# Recognition of an 8-oxo-dGTP diphosphatase by a nanobody

The starting design is a nanobody (VHH) of 113 residues that sits against strands and a neighbouring helix of its target, an 8-oxo-dGTP diphosphatase from Spirochaetaceae.

Target sequence: MPKSVAGIIKKDQKFLLGKRKPGGSIGGKWEFPGGKVESKESLEDALKREFLEELDVEIEVNKFIVMKDFSTNGHKFKLYAFYIDLKSDNIKYNEHDKFDYFTIDEIKKLGDNFADSDKLLLEHL

Starting design: QVQLQESGGGLVQPGGSLRLSCAASGTTLGINTTGWYRQAPGKERELVASINPDGQTVYAESVEGRFTISRDNVKNTLYLQMNSLKPEDTAMYYCRDYDTNSWGQGTQVTVSS

This is the structural model for those sequences.
């Protein structure tokens, strides 16, 4: 079963989302940043690698939140969510058009503009 | 006041097994996310295993398949079953309760080559 990780950054009841650049299945949607876990890679190392690649930032991985199974159109994966902290506020936009902090209610109002698999995480935040 | 007390460490030969225990008071492990960390001399503390309230677990890649985290909610105790121990598993092992940001004082595991 393929695995993916999501990094959850919480400040004052708000959560950091990134809006994906156009293209691909989730292009233009808001998401919790993360990505696929590579072969022989730990979940924590995957998060660190993805945040370096996508945001050019180091992170501290704090708390395992939950794992959720996701399936759509024959594609299945396990999504692992962790609370994390950015070690710097100086982030880059390598894969995203913008980043912003949202309350849970604001995330819910994004509807189809929010990544489908990440919706499963909201009740655990 | 939250207290976390680890026990079960010791000296063991490679290939051996140990079971670590973390008895908790002042917190309820069954409704919190908890875990085991380890720190070898000269290295940073690293996550070994974690368990959430739903009983889901995550493991460091280096211990997956050999170590098992579990929790007894009646005894309010967290466990780490460590099988097939290797010299590189030598470290001080700490219990953590994330929701109270509490740490135990640690128990030493030494795997002699």
């Amino acid at each position: 079963m393929p695995k993916s990780v999501a990094g959850i950054i919480k400040k004052d009841q708000k959560f950091l989302l990134g809006k994906r650049k156009p293209g691909g299945s989730i292009g233009g949607k808001w998401e919790f940043p993360g990505g696929k876990v590579e072969s022989k890679e730990s979940l924590e190392d995957a998060l660190k690698r993805e945040f370096l690649e996508e945001l050019d930032v180091e992170i501290e991985v704090n708390k395992f939140i939950v794992m959720k199974d996701f399936s759509t159109n024959g594609h299945k994966f396990k999504l692992y969510a962790f609370y994390i902290d950015l070690k710097s506020d100086n982030i880059k936009y390598n894969e995203h058009d913008k980043f912003d902090y949202f309350t849970i209610d604001e995330i819910k109002k994004l509807g189809d503009n929010f990544a489908d698999s990440d919706k499963l995480l909201l009740e655990h935040l | 006041q939250v207290q976390l007390q680890e026990s079960g460490g010791g000296l063991v030969q490679p290939g051996g097994s140990l079971r670590l225990s973390c008895a908790a008071s002042g917190t309820t492990l069954g409704i919190n996310t908890t875990g085991w960390y380890r720190q070898a001399p000269g290295k940073e503390r690293e996550l070994v295993a974690s368990i959430n309230p739903d009983g889901q677990t995550v493991y460091a890649e280096s211990v997956e398949g050999r170590f098992t985290i579990s929790r007894d909610n009646v005894k309010n105790t967290l466990y780490l079953q460590m099988n097939s121990l290797k010299p590189e598993d030598t470290a001080m092992y700490y219990c953590r309760d994330y929701d109270t940001n509490s740490w135990g004082q640690g128990t030493q595991v030494t795997v002699s080559s």

Residues are numbered sequentially along each chain, without an antibody numbering scheme. All structures here are computed, so every effect on binding is a prediction rather than a measurement.

The binder's CDR2 gathers N52, Q56 and V58 around target F64. T33 of CDR1 and Y98 and D99 of CDR3 meet the adjacent target residue, K63, while framework residue E61 rests against target K40 and S42. Each variant is compared with the working design, the best one found up to that point.

## 1. V58I

Binder V58 lies against a hydrophobic patch formed by target L43, F64 and Y80. With isoleucine in its place, the modelled interaction gets stronger. I58 keeps those contacts and also reaches target F82, so its extra carbon probably fills the patch more completely. The mutation enters the working design.

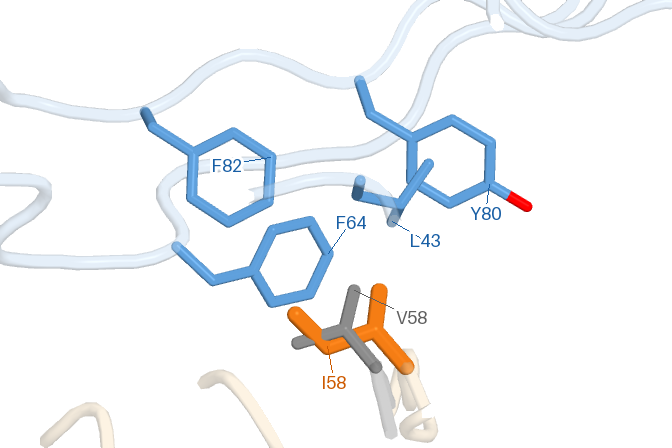
V58I beside target L43, F64, Y80 and F82, with the old side chain gray, the new one orange and target residues blue. Throughout, dashed lines are the polar contacts of just the one model drawn; the description keeps to bonds found in a majority of the models.

## 2. Y98Q

In CDR3, Y98 leans on target N62 and K63. Its replacement by glutamine is predicted to be beneficial and is kept. Q98 gives up N62, stays against K63 and forms a hydrogen bond to the backbone of target F64.

Binder T33 now also touches F64 and bonds to its backbone, and binder D99 settles against K63, although a salt bridge between binder E64 and target K3 disappears. The slimmer amide may let the loops lie closer to the strand.

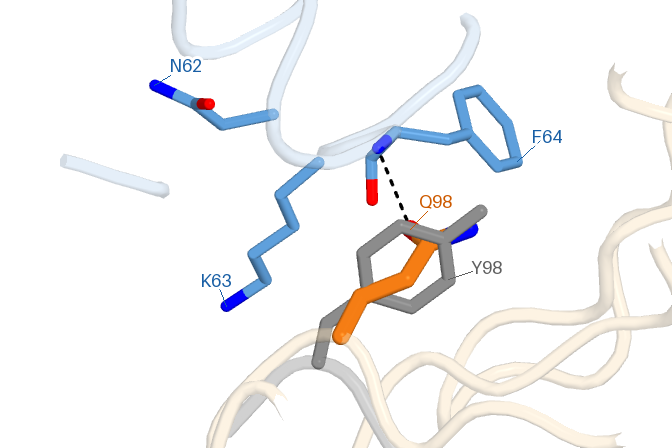
Y98Q with target N62, K63 and F64.

## 3. Q56L+I58V

Binder Q56 touches target F64 and M67 and bonds to the M67 backbone, while I58 occupies the hydrophobic patch. Predicted binding is much weaker for this pair, and the binder cannot be placed reliably. Leucine lacks a hydrogen-bonding side chain and valine undoes an earlier gain, so both may contribute. Neither is retained.

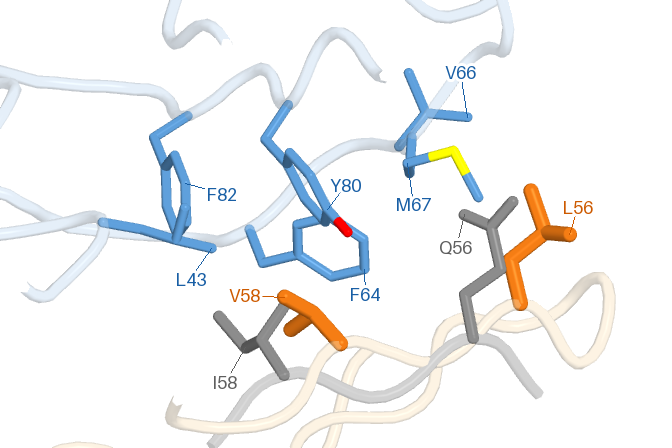
Q56L+I58V among target L43, F64, V66, M67, Y80 and F82.

## 4. T33S+D99L

Both original binder residues contact target K63, D99 through a salt bridge, and T33 also bonds to the target F64 backbone. The predicted effect is strongly negative, leaving the working design unchanged. No dependable pose emerges. Serine keeps a hydroxyl whereas leucine removes the charge, which makes the salt bridge a suspect, but the pair does not separate their effects.

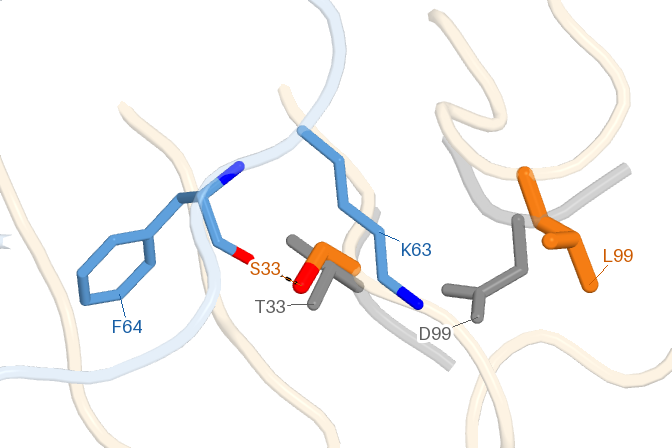
T33S+D99L next to target K63 and F64.

## 5. D99R

Arginine replaces the binder aspartate that pairs with target K63. The modelled interaction gets far weaker, with no well-defined arrangement of the complex. A positive side chain facing lysine plausibly turns attraction into repulsion, and its length may add crowding. D99 stays.

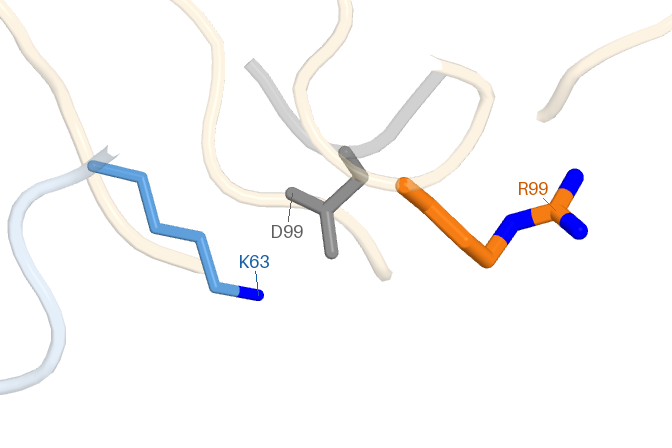
D99R and target K63.

## 6. Q56V

Binder Q56, which reaches past target F64 to the M67 backbone, becomes a short, branched valine. This is predicted to be severely deleterious and is dropped. The binder's position becomes uncertain, perhaps because valine has neither the reach nor the amide needed for the backbone bond.

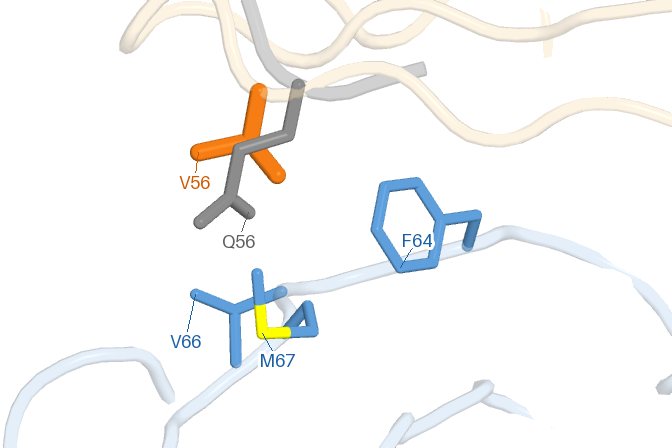
Q56V near target F64, V66 and M67.

## 7. T33L

Binder T33 fits against target K63 and F64 and bonds to the latter's backbone. With leucine here, predicted binding is much weaker and no convincing pose is found. Loss of the hydroxyl, added bulk or both could be responsible. The working design keeps threonine.

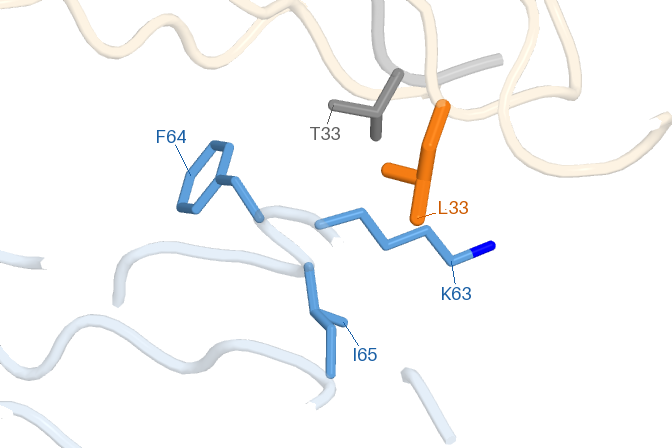
T33L alongside target K63, F64 and I65.

## 8. S50L+D54Y

These CDR2 positions make only marginal contact, S50 with target F64 and D54 with target H124. Together the mutations have a positive predicted effect, and both are carried forward.

Y54 lies against target V66 and H124 and forms a hydrogen bond to the histidine. L50 still only grazes F64. Binder L47 loses its contact with target E44, and binder R96 its bond to the target N62 backbone. The tyrosine contacts offer a plausible explanation, but this variant cannot assign the gain to either mutation.

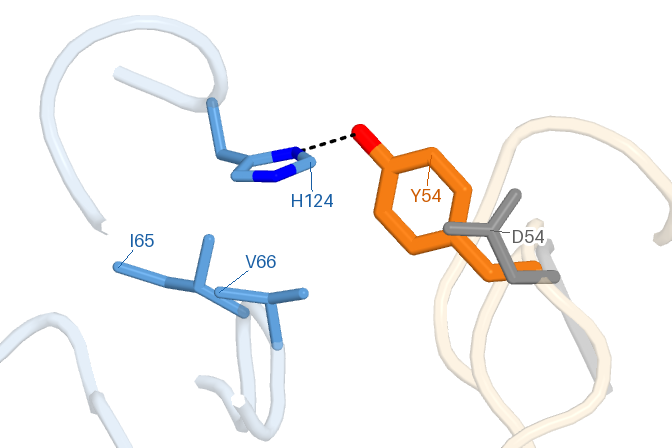
D54Y with target I65, V66 and H124.

## 9. T33V

Valine nearly matches the shape of binder T33, but puts a methyl in place of the hydroxyl that bonds to the target F64 backbone. The modelled interaction gets weaker, so T33 remains. V33 still touches target K63 and F64 but lacks the hydrogen bond, suggesting that the hydroxyl supplies something shape alone cannot.

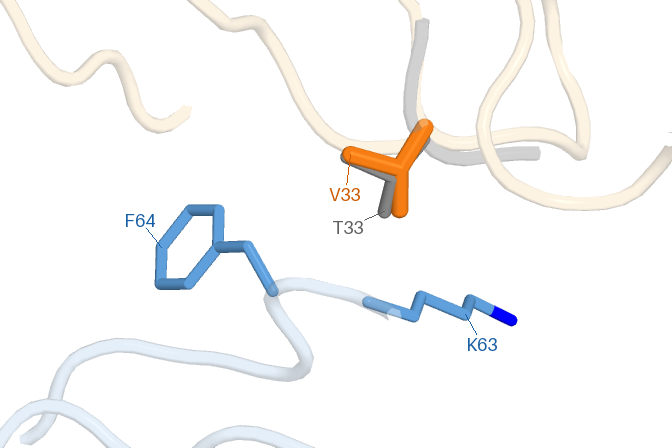
T33V against target K63 and F64.

## 10. L50S

Binder L50, in glancing contact with target F64, returns to serine while Y54 stays in place. The reversion is predicted to be deleterious. S50 is equally peripheral, and the contacts of binder L47 with target E44 and binder R96 with target N62 return. Leucine therefore appears to help in its own right and is retained, although the contacts do not explain why.

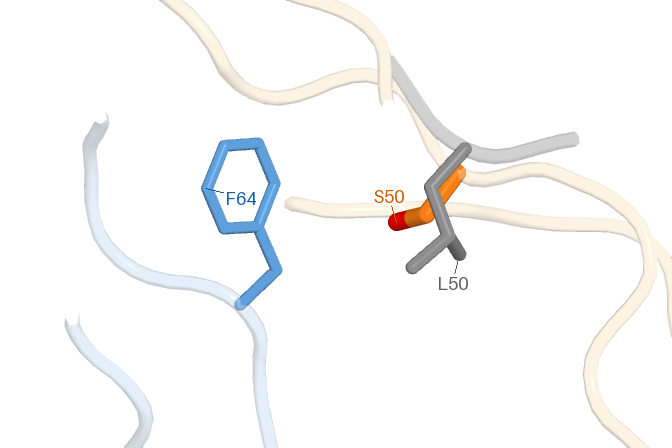
L50S and target F64.

## 11. Y54Q+Q56V

Binder Y54 engages target V66 and H124, and Q56 engages target F64 and M67. Changing both has a strongly negative predicted effect, and the variant is set aside. Q54 finds no lasting partner on the target, while V56 touches only F64. Losing the ring contacts along with the hydrogen bonds probably loosens this side of CDR2.

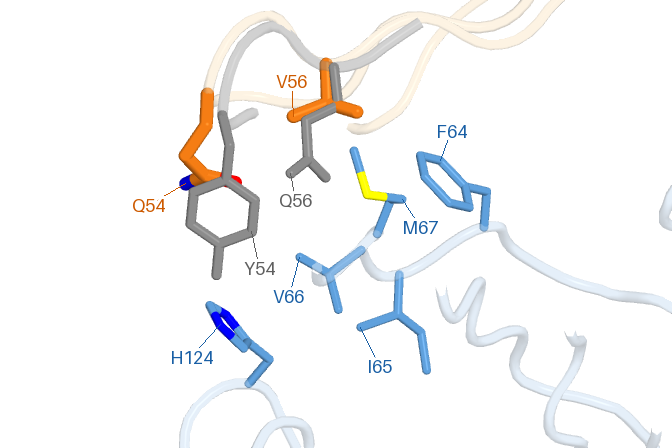
Y54Q+Q56V with target F64, I65, V66, M67 and H124.

## 12. I58V+Q98Y

This variant restores the starting residues at binder I58, in the hydrophobic patch, and Q98, which touches target K63 and bonds to the F64 backbone. Predicted binding is far weaker. V58 falls short of target F82, and Y98 contacts only target N62. Both losses probably matter, given the earlier single mutations, and the working design keeps I58 and Q98.

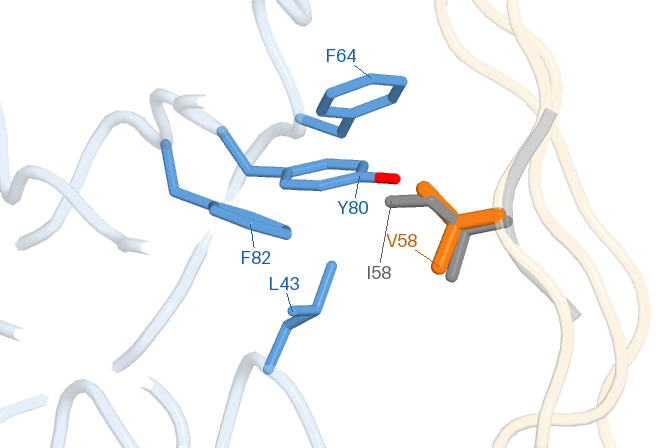
I58V among target L43, F64, Y80 and F82.

## 13. Q56Y

Tyrosine replaces the binder glutamine that lies against target F64 and bonds to the M67 backbone. The modelled interaction becomes much weaker, and the mutation is discarded. No trustworthy pose is available to inspect. Tyrosine can form hydrogen bonds, but its rigid ring probably cannot put the hydroxyl where the amide sits.

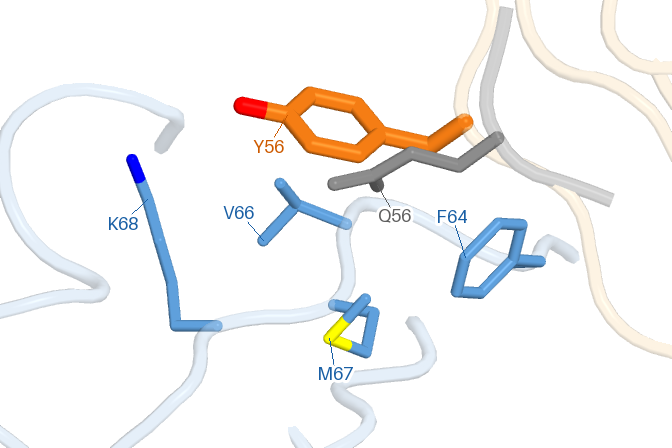
Q56Y near target F64, V66, M67 and K68.

## 14. L50F+Y54F

Binder L50 skims target F64, while Y54 touches target V66 and bonds to H124. Phenylalanine at both positions is predicted to be highly deleterious, and neither is adopted. F54 preserves the ring contacts without the hydrogen bond, and F50 makes no consistent target contact. The cost could come from the missing hydroxyl, the larger residue at position 50 or both.

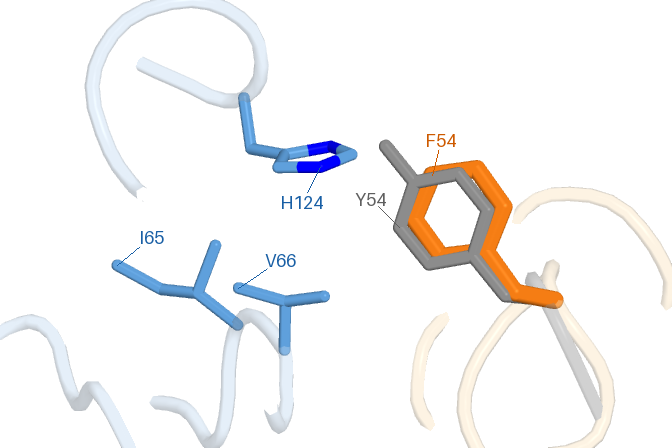
Y54F beside target I65, V66 and H124.

## 15. N52D+I58M

Binder N52 touches target F64 and bonds to the I65 backbone, and I58 fills the nearby hydrophobic patch. For this pair the predicted effect is strongly negative, with the binder's placement unresolved. Aspartate adds charge and removes the amide's hydrogen-bond donor, while flexible methionine may fit less snugly than isoleucine. Either could be at fault, and the working design stands.

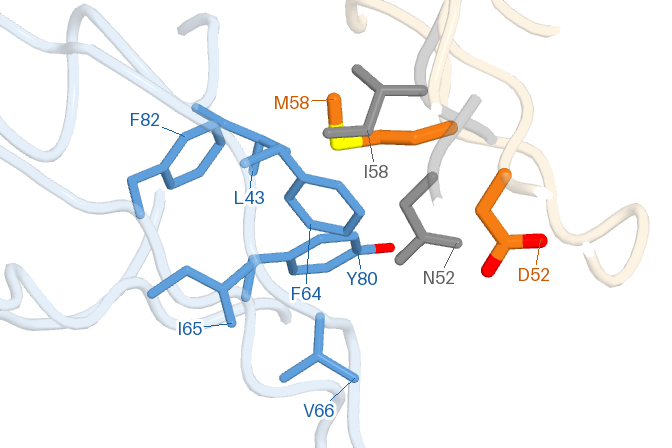
N52D+I58M with target L43, F64, I65, V66, Y80 and F82.

## 16. Q56F

A nonpolar ring takes the place of binder Q56, beside target F64 and M67. Predicted binding is much weaker, so glutamine stays. The model gives no reliable pose. Valine, tyrosine and phenylalanine all fare badly here, which suggests that hydrophobic surface cannot substitute for a flexible amide reaching the M67 backbone.

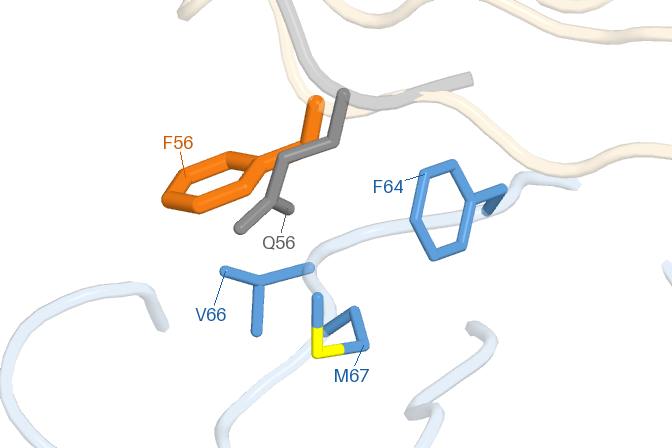
Q56F next to target F64, V66 and M67.

## 17. N52G

Glycine removes the side chain of binder N52, which contacts target F64 and bonds to the I65 backbone. The modelled interaction gets far weaker, and N52 is retained. G52 only brushes F64 and I65, and the hydrogen bonds from binder Y54 to target H124 and binder Q56 to target M67 also vanish. Asparagine may thus hold the CDR2 loop in position for its neighbours.

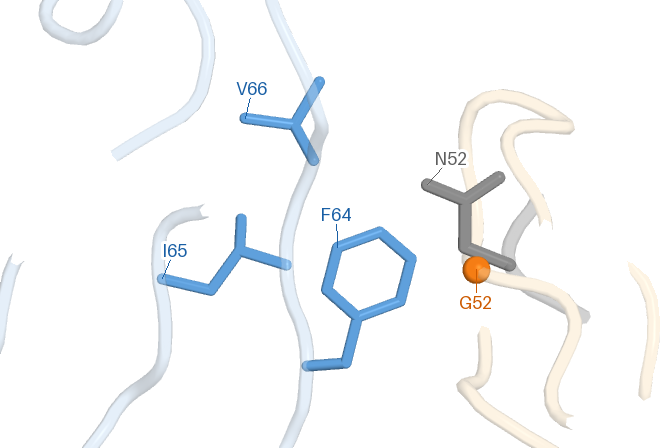
N52G alongside target F64, I65 and V66.

## 18. Q98Y

Binder Q98, touching target K63 and bonded to the F64 backbone, reverts to tyrosine on its own. The mutation is predicted to be strongly deleterious and is not kept. Y98 rests on target N62 and K63 without the backbone bond, and binder T33 loses its packing against F64. This supports the idea that glutamine both bonds to the strand and lets T33 approach it.

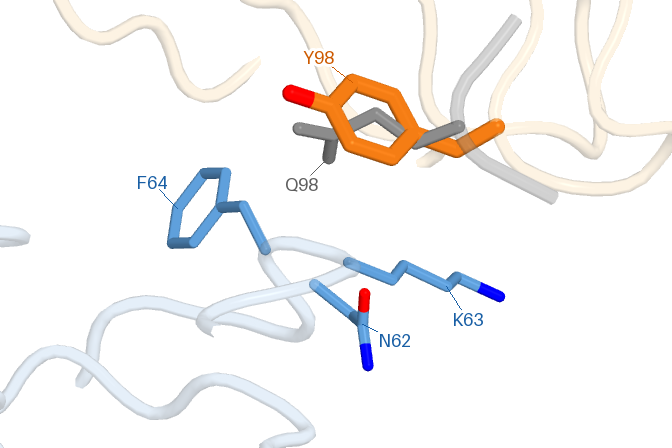
Q98Y with target N62, K63 and F64.

## 19. T33M+N52V

Binder T33 and N52 bond to the backbone of target F64 and I65, respectively. With hydrophobic residues at both positions, predicted binding is far weaker and the complex has no dependable geometry. Neither new side chain is suited to those bonds, which likely explains the loss, though their shares are unknown. The working design is unchanged.

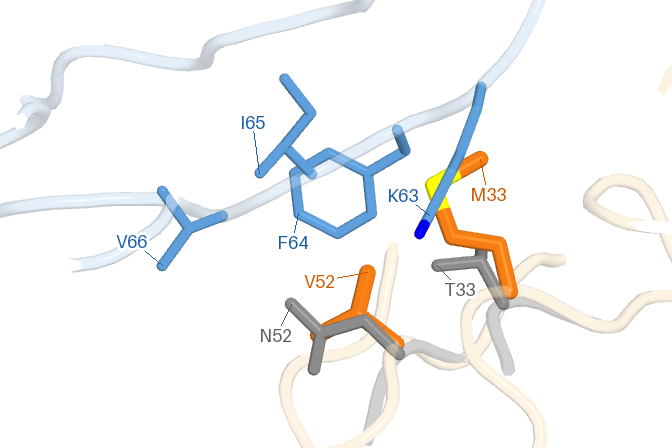
T33M+N52V laid onto the earlier design's pose, with target K63, F64, I65 and V66.

## What the target favors

The best design overall carries S50L+D54Y+V58I+Y98Q. Its predicted binding is much stronger than that of the starting design, and its interface is modelled with confidence.

Final design: QVQLQESGGGLVQPGGSLRLSCAASGTTLGINTTGWYRQAPGKERELVALINPYGQTIYAESVEGRFTISRDNVKNTLYLQMNSLKPEDTAMYYCRDQDTNSWGQGTQVTVSS

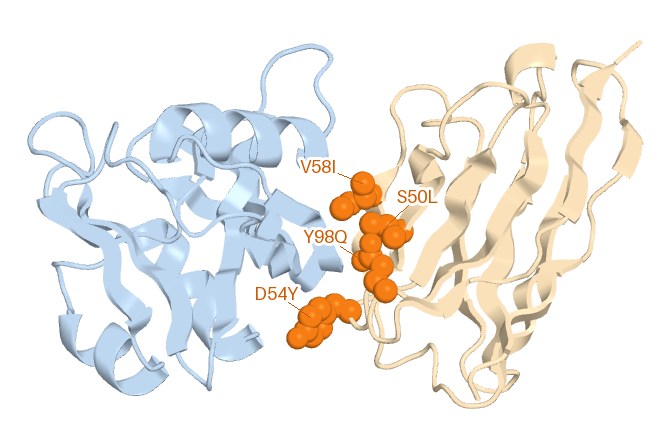
The whole final complex, with the target pale blue, the binder pale orange and side chains that differ from the start as orange spheres.

The predictions favor a binder that follows the target strand from K63 to M67 with polar side chains of suitable length. Binder T33 and Q98 bond to the backbone of target F64, N52 to that of I65, and Q56 to that of M67. A small hydroxyl-bearing residue suits position 33, amides suit 52, 56 and 98, and an acidic residue at 99 complements target K63.

Hydrophobic bulk is favored beside this row of hydrogen bonds. Isoleucine at binder position 58 spans target L43, F64, Y80 and F82. Tyrosine at 54 meets target V66 and H124, although its contribution is never isolated, and leucine is preferred to serine at 50 for reasons the contacts leave open.

The predictions argue against replacing the backbone-bonding residues with aliphatic or aromatic ones, removing the side chain at 52, shortening the one at 58, or placing a positive charge opposite target K63.